Designing a minibinder against a pyridoxamine 5'-phosphate oxidase family protein

A helical isoleucine, flanked by an arginine and a phenylalanine, was the landmark of this site on a pyridoxamine 5'-phosphate oxidase family protein from Bacillota. Around it lay a mix of nonpolar and charged side chains, which a 71-residue minibinder met mainly with its first two helices and a loop. All structures and outcomes described here came from computation, so they are plausible predictions that no experiment has checked.

Target sequence: MQESIRHAEQLLEKAEVVTLAVNGEDGCPRAYVMTKLPGESIRVFPFLAKEGSEKVRALEKDPRACVSYFAPGGSVSLTGTVQLIRASSALRELWVPELDRIFPMGPESGELVLLRFESRAATFCFMGKVEEQPL

Starting binder: MRRSGFSEEQLDRIEELMEEAARRGDPRKFAIFLAVGAELLGDDFPLAEAAGASPEEIVRIFREALREARQ

This is the structural model for those sequences.
Amino acid sequence: MQESIRHAEQLLEKAEVVTLAVNGEDGCPRAYVMTKLPGESIRVFPFLAKEGSEKVRALEKDPRACVSYFAPGGSVSLTGTVQLIRASSALRELWVPELDRIFPMGPESGELVLLRFESRAATFCFMGKVEEQPL
Amino acid sequence: MRRSGFSEEQLDRIEELMEEAARRGDPRKFAIFLAVGAELLGDDFPLAEAAGASPEEIVRIFREALREARQ
């Protein structure tokens, strides 16, 4: 149980991309390949998204989401919710100075939204064994 | 014609940042720049090809996607 969580976090660190699934505005599930950011547990981790994008609009309507990823050694599916964070203080924590060359107004520009995923349950598949647990 | 108002210069700049972060071996900056580049290029970036790829390969994939989007 704690071993499965440690393995899932090891896989998350190795995964360059994950799949984020949301409930689309039309009620149909939508899945997006997303870049993960380092240094987060499977309990909570962020994504960056463009303000006004399809995924952001969907999450404003329904914050429920699933994150799925795999790498050599197994796969993980996380069910939870996404908090949309537009506060510049939160974006500033991720903000490196080089981004000012892209967004001259900085984190206050309103062009990016931080998606804070919080998982509530996990399905682990390691070595052909499936385990489900609340988080 | 631009959906977000982003310029081709902004796309070139994020590519340069990604390449520099890959070259210097700065995984945090690389992840941030990749996330920004993927959002700026949108559907034209085949981000799934980044799975299992080195930072250098990801930069090449992004550069190729940018070149193709401009054709």

Each round made one substitution in the best design so far and was judged against that design. Only substitutions that brought a predicted gain were carried forward.

1. Phenylalanine in place of Glu39, in the binder's second helix, left predicted affinity about the same. The glutamate had touched target Leu48 and Ala49, hydrogen-bonded to the Lys50 backbone and formed a salt bridge with Lys55. The ring gave up those polar bonds but spread across target Leu48, Ala49, Lys50, Phe103, Glu111 and Leu112. Broader packing probably offset the lost bonds, and Glu39 stayed.

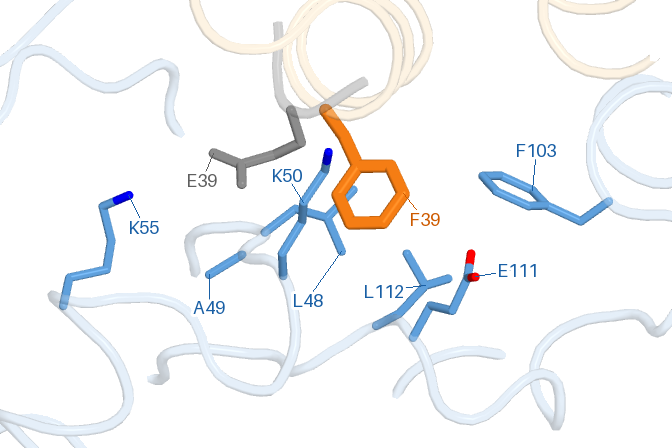
Phenylalanine (orange) in place of Glu39 (gray), with target residues including Leu48, Lys50, Lys55 and Phe103 in blue. In every panel, a dashed line is a polar contact in that particular model; the discussion ignores those that don't recur across predictions.

2. With aspartate in place of Phe33, also in the second helix, predicted affinity decreased. The ring had rested against target Val96, Glu98 and Leu99, whereas aspartate only grazed the valine and leucine. A short, charged side chain likely covered this patch poorly, and Glu98 may have repelled it.

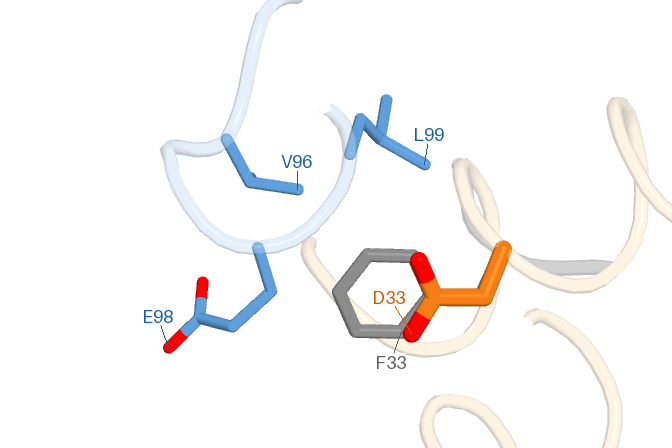
Aspartate in place of Phe33, beside target Val96, Glu98 and Leu99.

3. Isoleucine in place of Arg13, in the first helix, brought a predicted gain and was carried forward. The arginine had hydrogen-bonded to the backbone of target Arg101, but had also held its positive charge near that residue's own. Isoleucine lost the bond while still packing against target Arg101 and Ile102. Relief from repulsion plausibly outweighed the hydrogen bond.

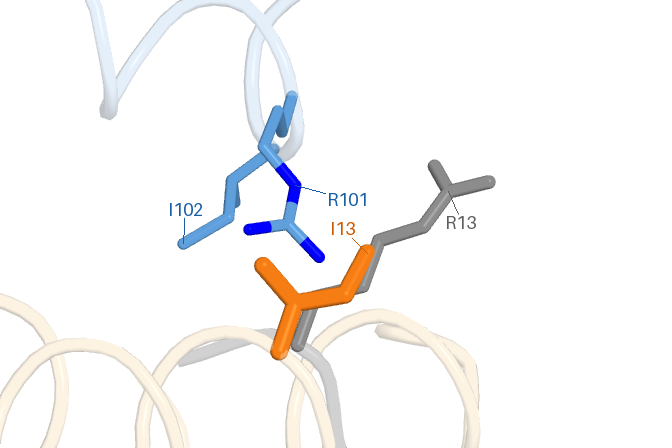
Isoleucine in place of Arg13, beside target Arg101 and Ile102.

4. Proline in place of Ala51, in the loop after the second helix, made no appreciable difference to predicted affinity. Alanine had scarcely reached target Val17, and proline settled against it. The added nonpolar contact was apparently worth little.

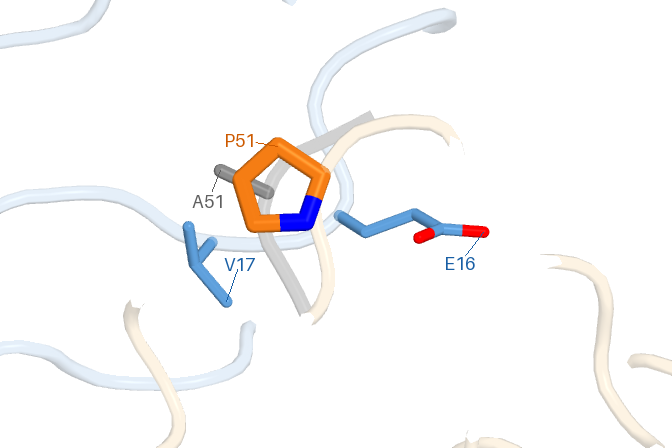
Proline in place of Ala51, near target Glu16 and Val17.

5. With asparagine in place of Leu34, in the second helix, predicted affinity held steady. Leucine had leaned on target Thr35, which asparagine only brushed. Binder Leu47 also lost contact with target Val17 and Met34, while binder Ala35 picked up target Leu37. The leucine's packing therefore seemed dispensable.

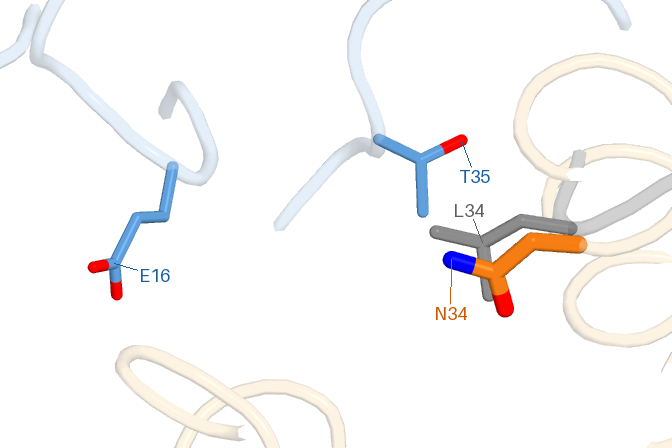
Asparagine in place of Leu34, with target Glu16 and Thr35.

6. Valine in place of Ala51 produced neither a predicted gain nor a loss. Like proline, it turned the loop residue's faint touch on target Val17 into real packing. Together, the two rounds suggested that covering Val17 more fully offered little.

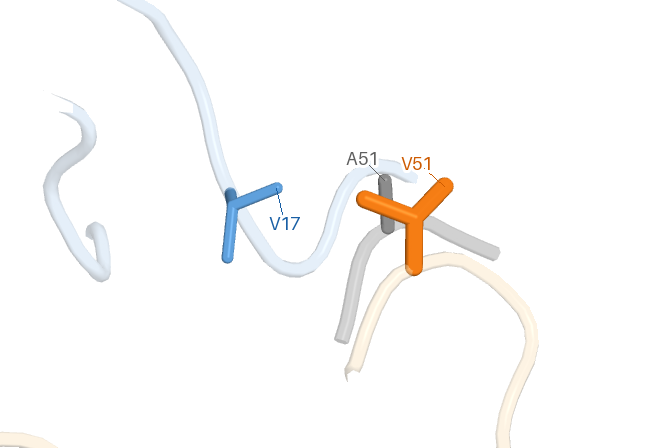
Valine in place of Ala51, next to target Val17.

7. Lysine in place of Ala53, in the same loop, left predicted affinity essentially unchanged. Both side chains made only glancing contact with target Glu16. Lysine can pair with glutamate, but no salt bridge formed here.

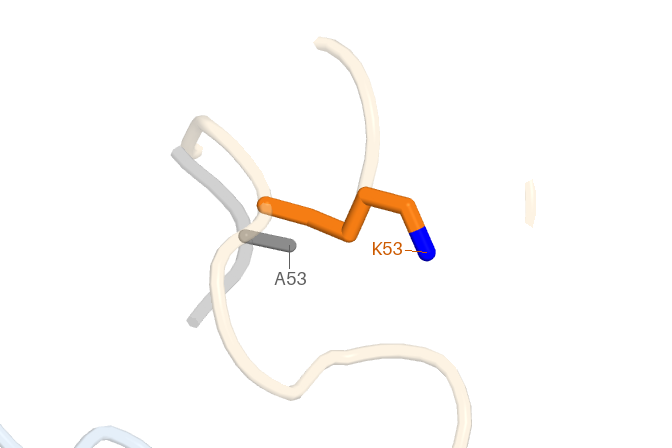
Lysine in place of Ala53, with no target residue close enough to be drawn.

8. With arginine in place of Ile58, in the third helix, predicted affinity stayed level. Isoleucine had made no consistent contact with the target, while arginine formed a salt bridge with target Glu16. The cost of ordering a long side chain and drawing charges out of water may have cancelled the benefit.

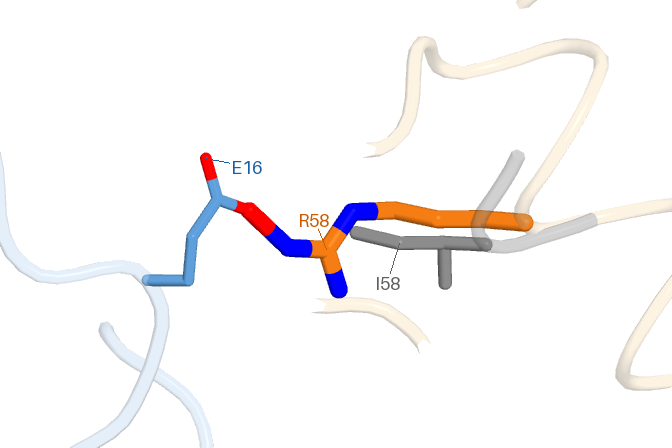
Arginine in place of Ile58, with target Glu16.

9. Arginine in place of Gln10, in the first helix, increased predicted affinity and joined Ile13 in the best design so far. Glutamine had lain against target Ile102 and hydrogen-bonded to its backbone. Arginine kept the packing and exchanged that bond for a salt bridge with target Glu111. Its long stem and charged tip probably suited a spot where a nonpolar side chain lay near an acidic one.

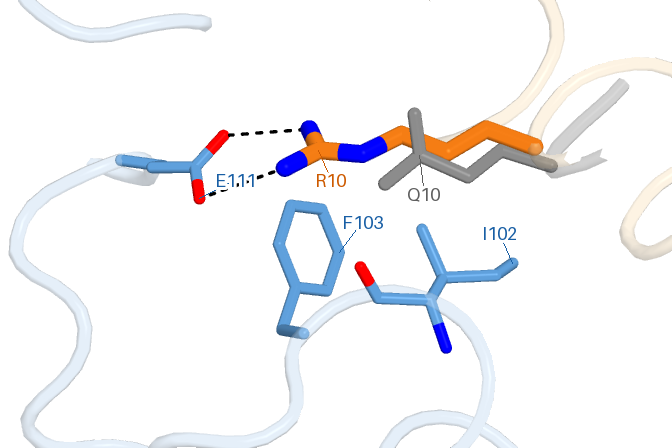
Arginine in place of Gln10, among target Ile102, Phe103 and Glu111.

10. Valine in place of Arg10 resulted in a predicted loss. Valine still touched target Ile102 but could not pair with Glu111, which pointed to the salt bridge as the arginine's main contribution. A backbone hydrogen bond from binder Gly52 to target Glu16 also disappeared.

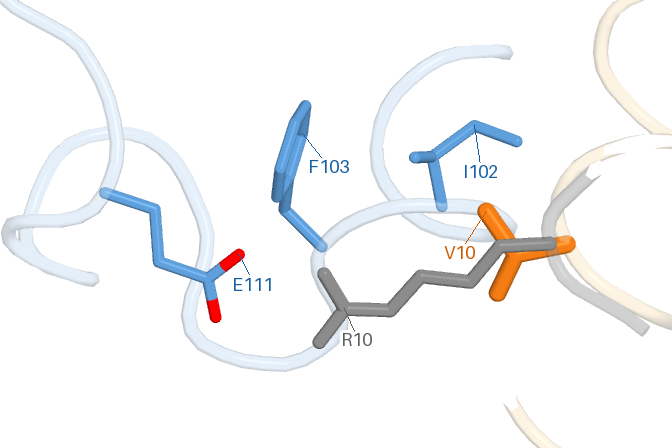
Valine in place of Arg10, with target Ile102, Phe103 and Glu111.

11. Leucine in place of Val36, in the second helix, decreased predicted affinity. Valine had sat against target Phe103, and leucine reached Leu48, Ile102 and Leu112 as well. However, binder Ala35 lost its contact with target Thr35, and binder Gly52 its bond to target Glu16. The larger side chain may have crowded the interface and shifted the binder, so touching more residues did not mean a better fit.

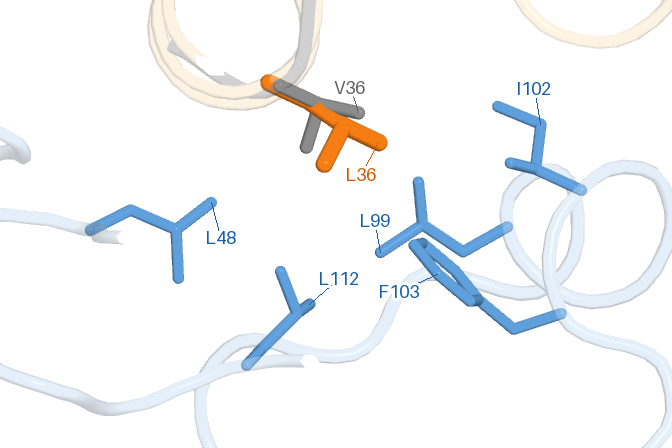
Leucine in place of Val36, among target Leu48, Leu99, Ile102, Phe103 and Leu112.

12. Methionine in place of Leu40, in the second helix, had no clear effect on predicted affinity. Leucine had only skimmed target Ile102 in the best design so far, and methionine found no lasting contact. There was probably little to lose at this position.

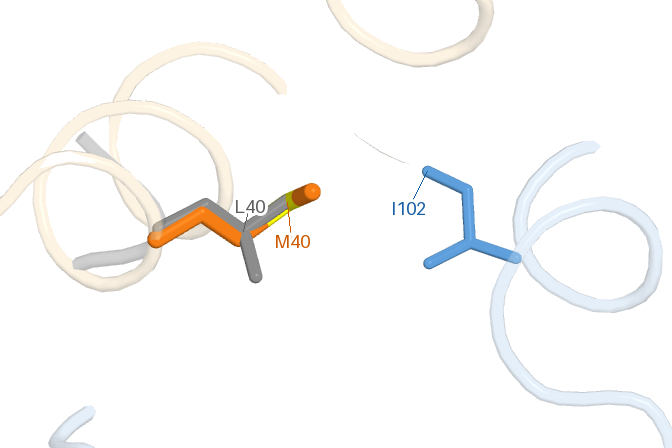
Methionine in place of Leu40, near target Ile102.

13. Phenylalanine in place of Glu39, now alongside Arg10 and Ile13, again left predicted affinity about where it was. The salt bridge with target Lys55 vanished, while the ring covered the same broad patch as in round 1, this time with a backbone hydrogen bond to target Lys50. Packing and charge pairing once more appeared to trade evenly, and the glutamate remained.

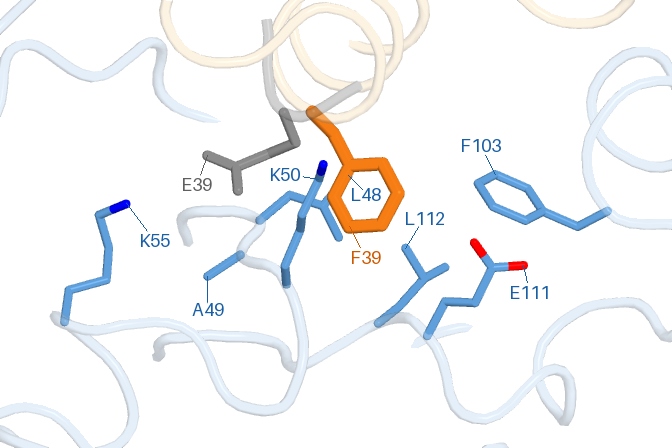
Phenylalanine in place of Glu39, with target residues including Leu48, Lys50, Lys55, Phe103 and Leu112.

14. Aspartate in place of Glu39 led to a predicted loss. Although it kept the charge, it merely rested against target Lys50, without the hydrogen bond to that backbone, the contact with Ala49 or the salt bridge with Lys55. Being one carbon shorter, it likely could not reach those partners, and it lacked phenylalanine's broad surface to compensate.

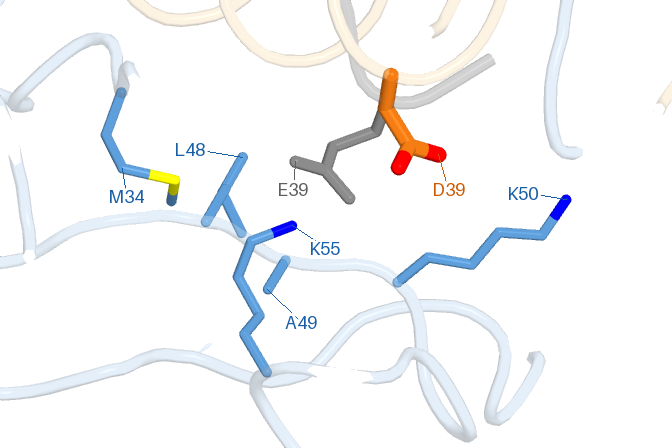
Aspartate in place of Glu39, with target Met34, Leu48, Ala49, Lys50 and Lys55.

15. With serine in place of Ala31, in the second helix, predicted affinity was much the same. Both small side chains nestled against target Pro38, and the added hydroxyl gained no hydrogen bond to the target.

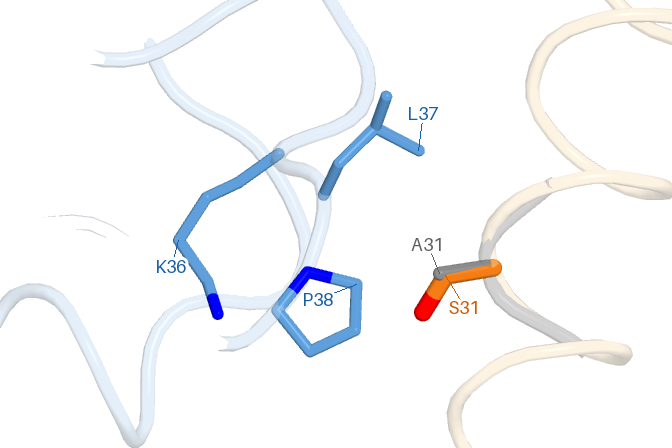
Serine in place of Ala31, beside target Lys36, Leu37 and Pro38.

16. Phenylalanine in place of Arg10 caused a large predicted loss. The ring kept contact with target Ile102 but gave up the salt bridge with Glu111. Valine had lost the same bridge at a smaller cost, so the contacts did not explain the size of this drop. A rigid, bulky ring may have fitted poorly where arginine could bend.

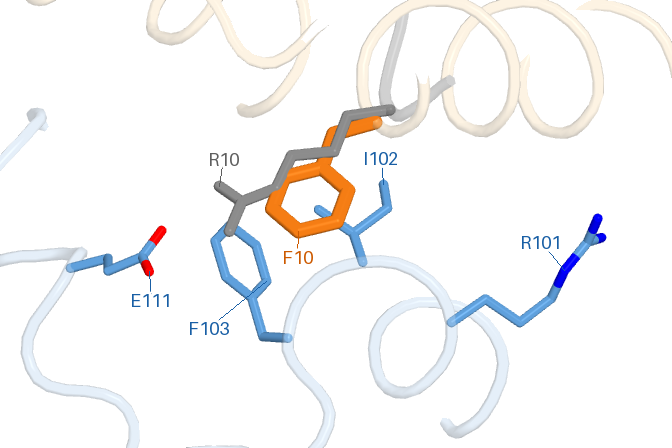
Phenylalanine in place of Arg10, among target Arg101, Ile102, Phe103 and Glu111.

The best design overall came from round 9, with arginine in place of Gln10 and isoleucine in place of Arg13. Its predicted affinity exceeded that of the starting binder, and its interface was modelled with confidence.

Final binder: MRRSGFSEERLDIIEELMEEAARRGDPRKFAIFLAVGAELLGDDFPLAEAAGASPEEIVRIFREALREARQ

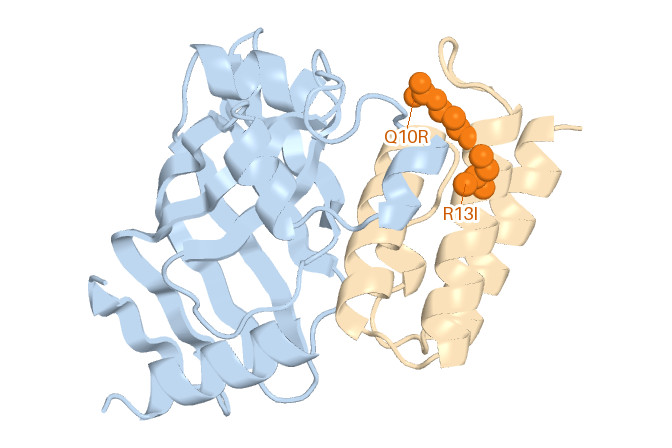
The whole final complex, with the target in pale blue, the binder in pale orange, and binder Arg10 and Ile13 as orange spheres.

Against this target, the predictions favored a first helix that packed around target Ile102 while respecting the neighboring charges. That meant arginine at binder position 10, reaching target Glu111, and an uncharged, nonpolar side chain at position 13, beside target Arg101. In the second helix they favored phenylalanine at position 33 over target Val96 and Leu99, and a compact valine at position 36 against target Phe103. Position 39 accepted either a glutamate long enough to reach target Lys55 or a phenylalanine that packed broadly.

The substitutions tried at binder positions 31, 34, 40, 51, 53 and 58 made little predicted difference, even when they added packing or a salt bridge. The predictions argued against a positive charge at position 13, a nonpolar residue (especially phenylalanine) in place of Arg10, extra bulk at position 36, and aspartate at position 33 or 39.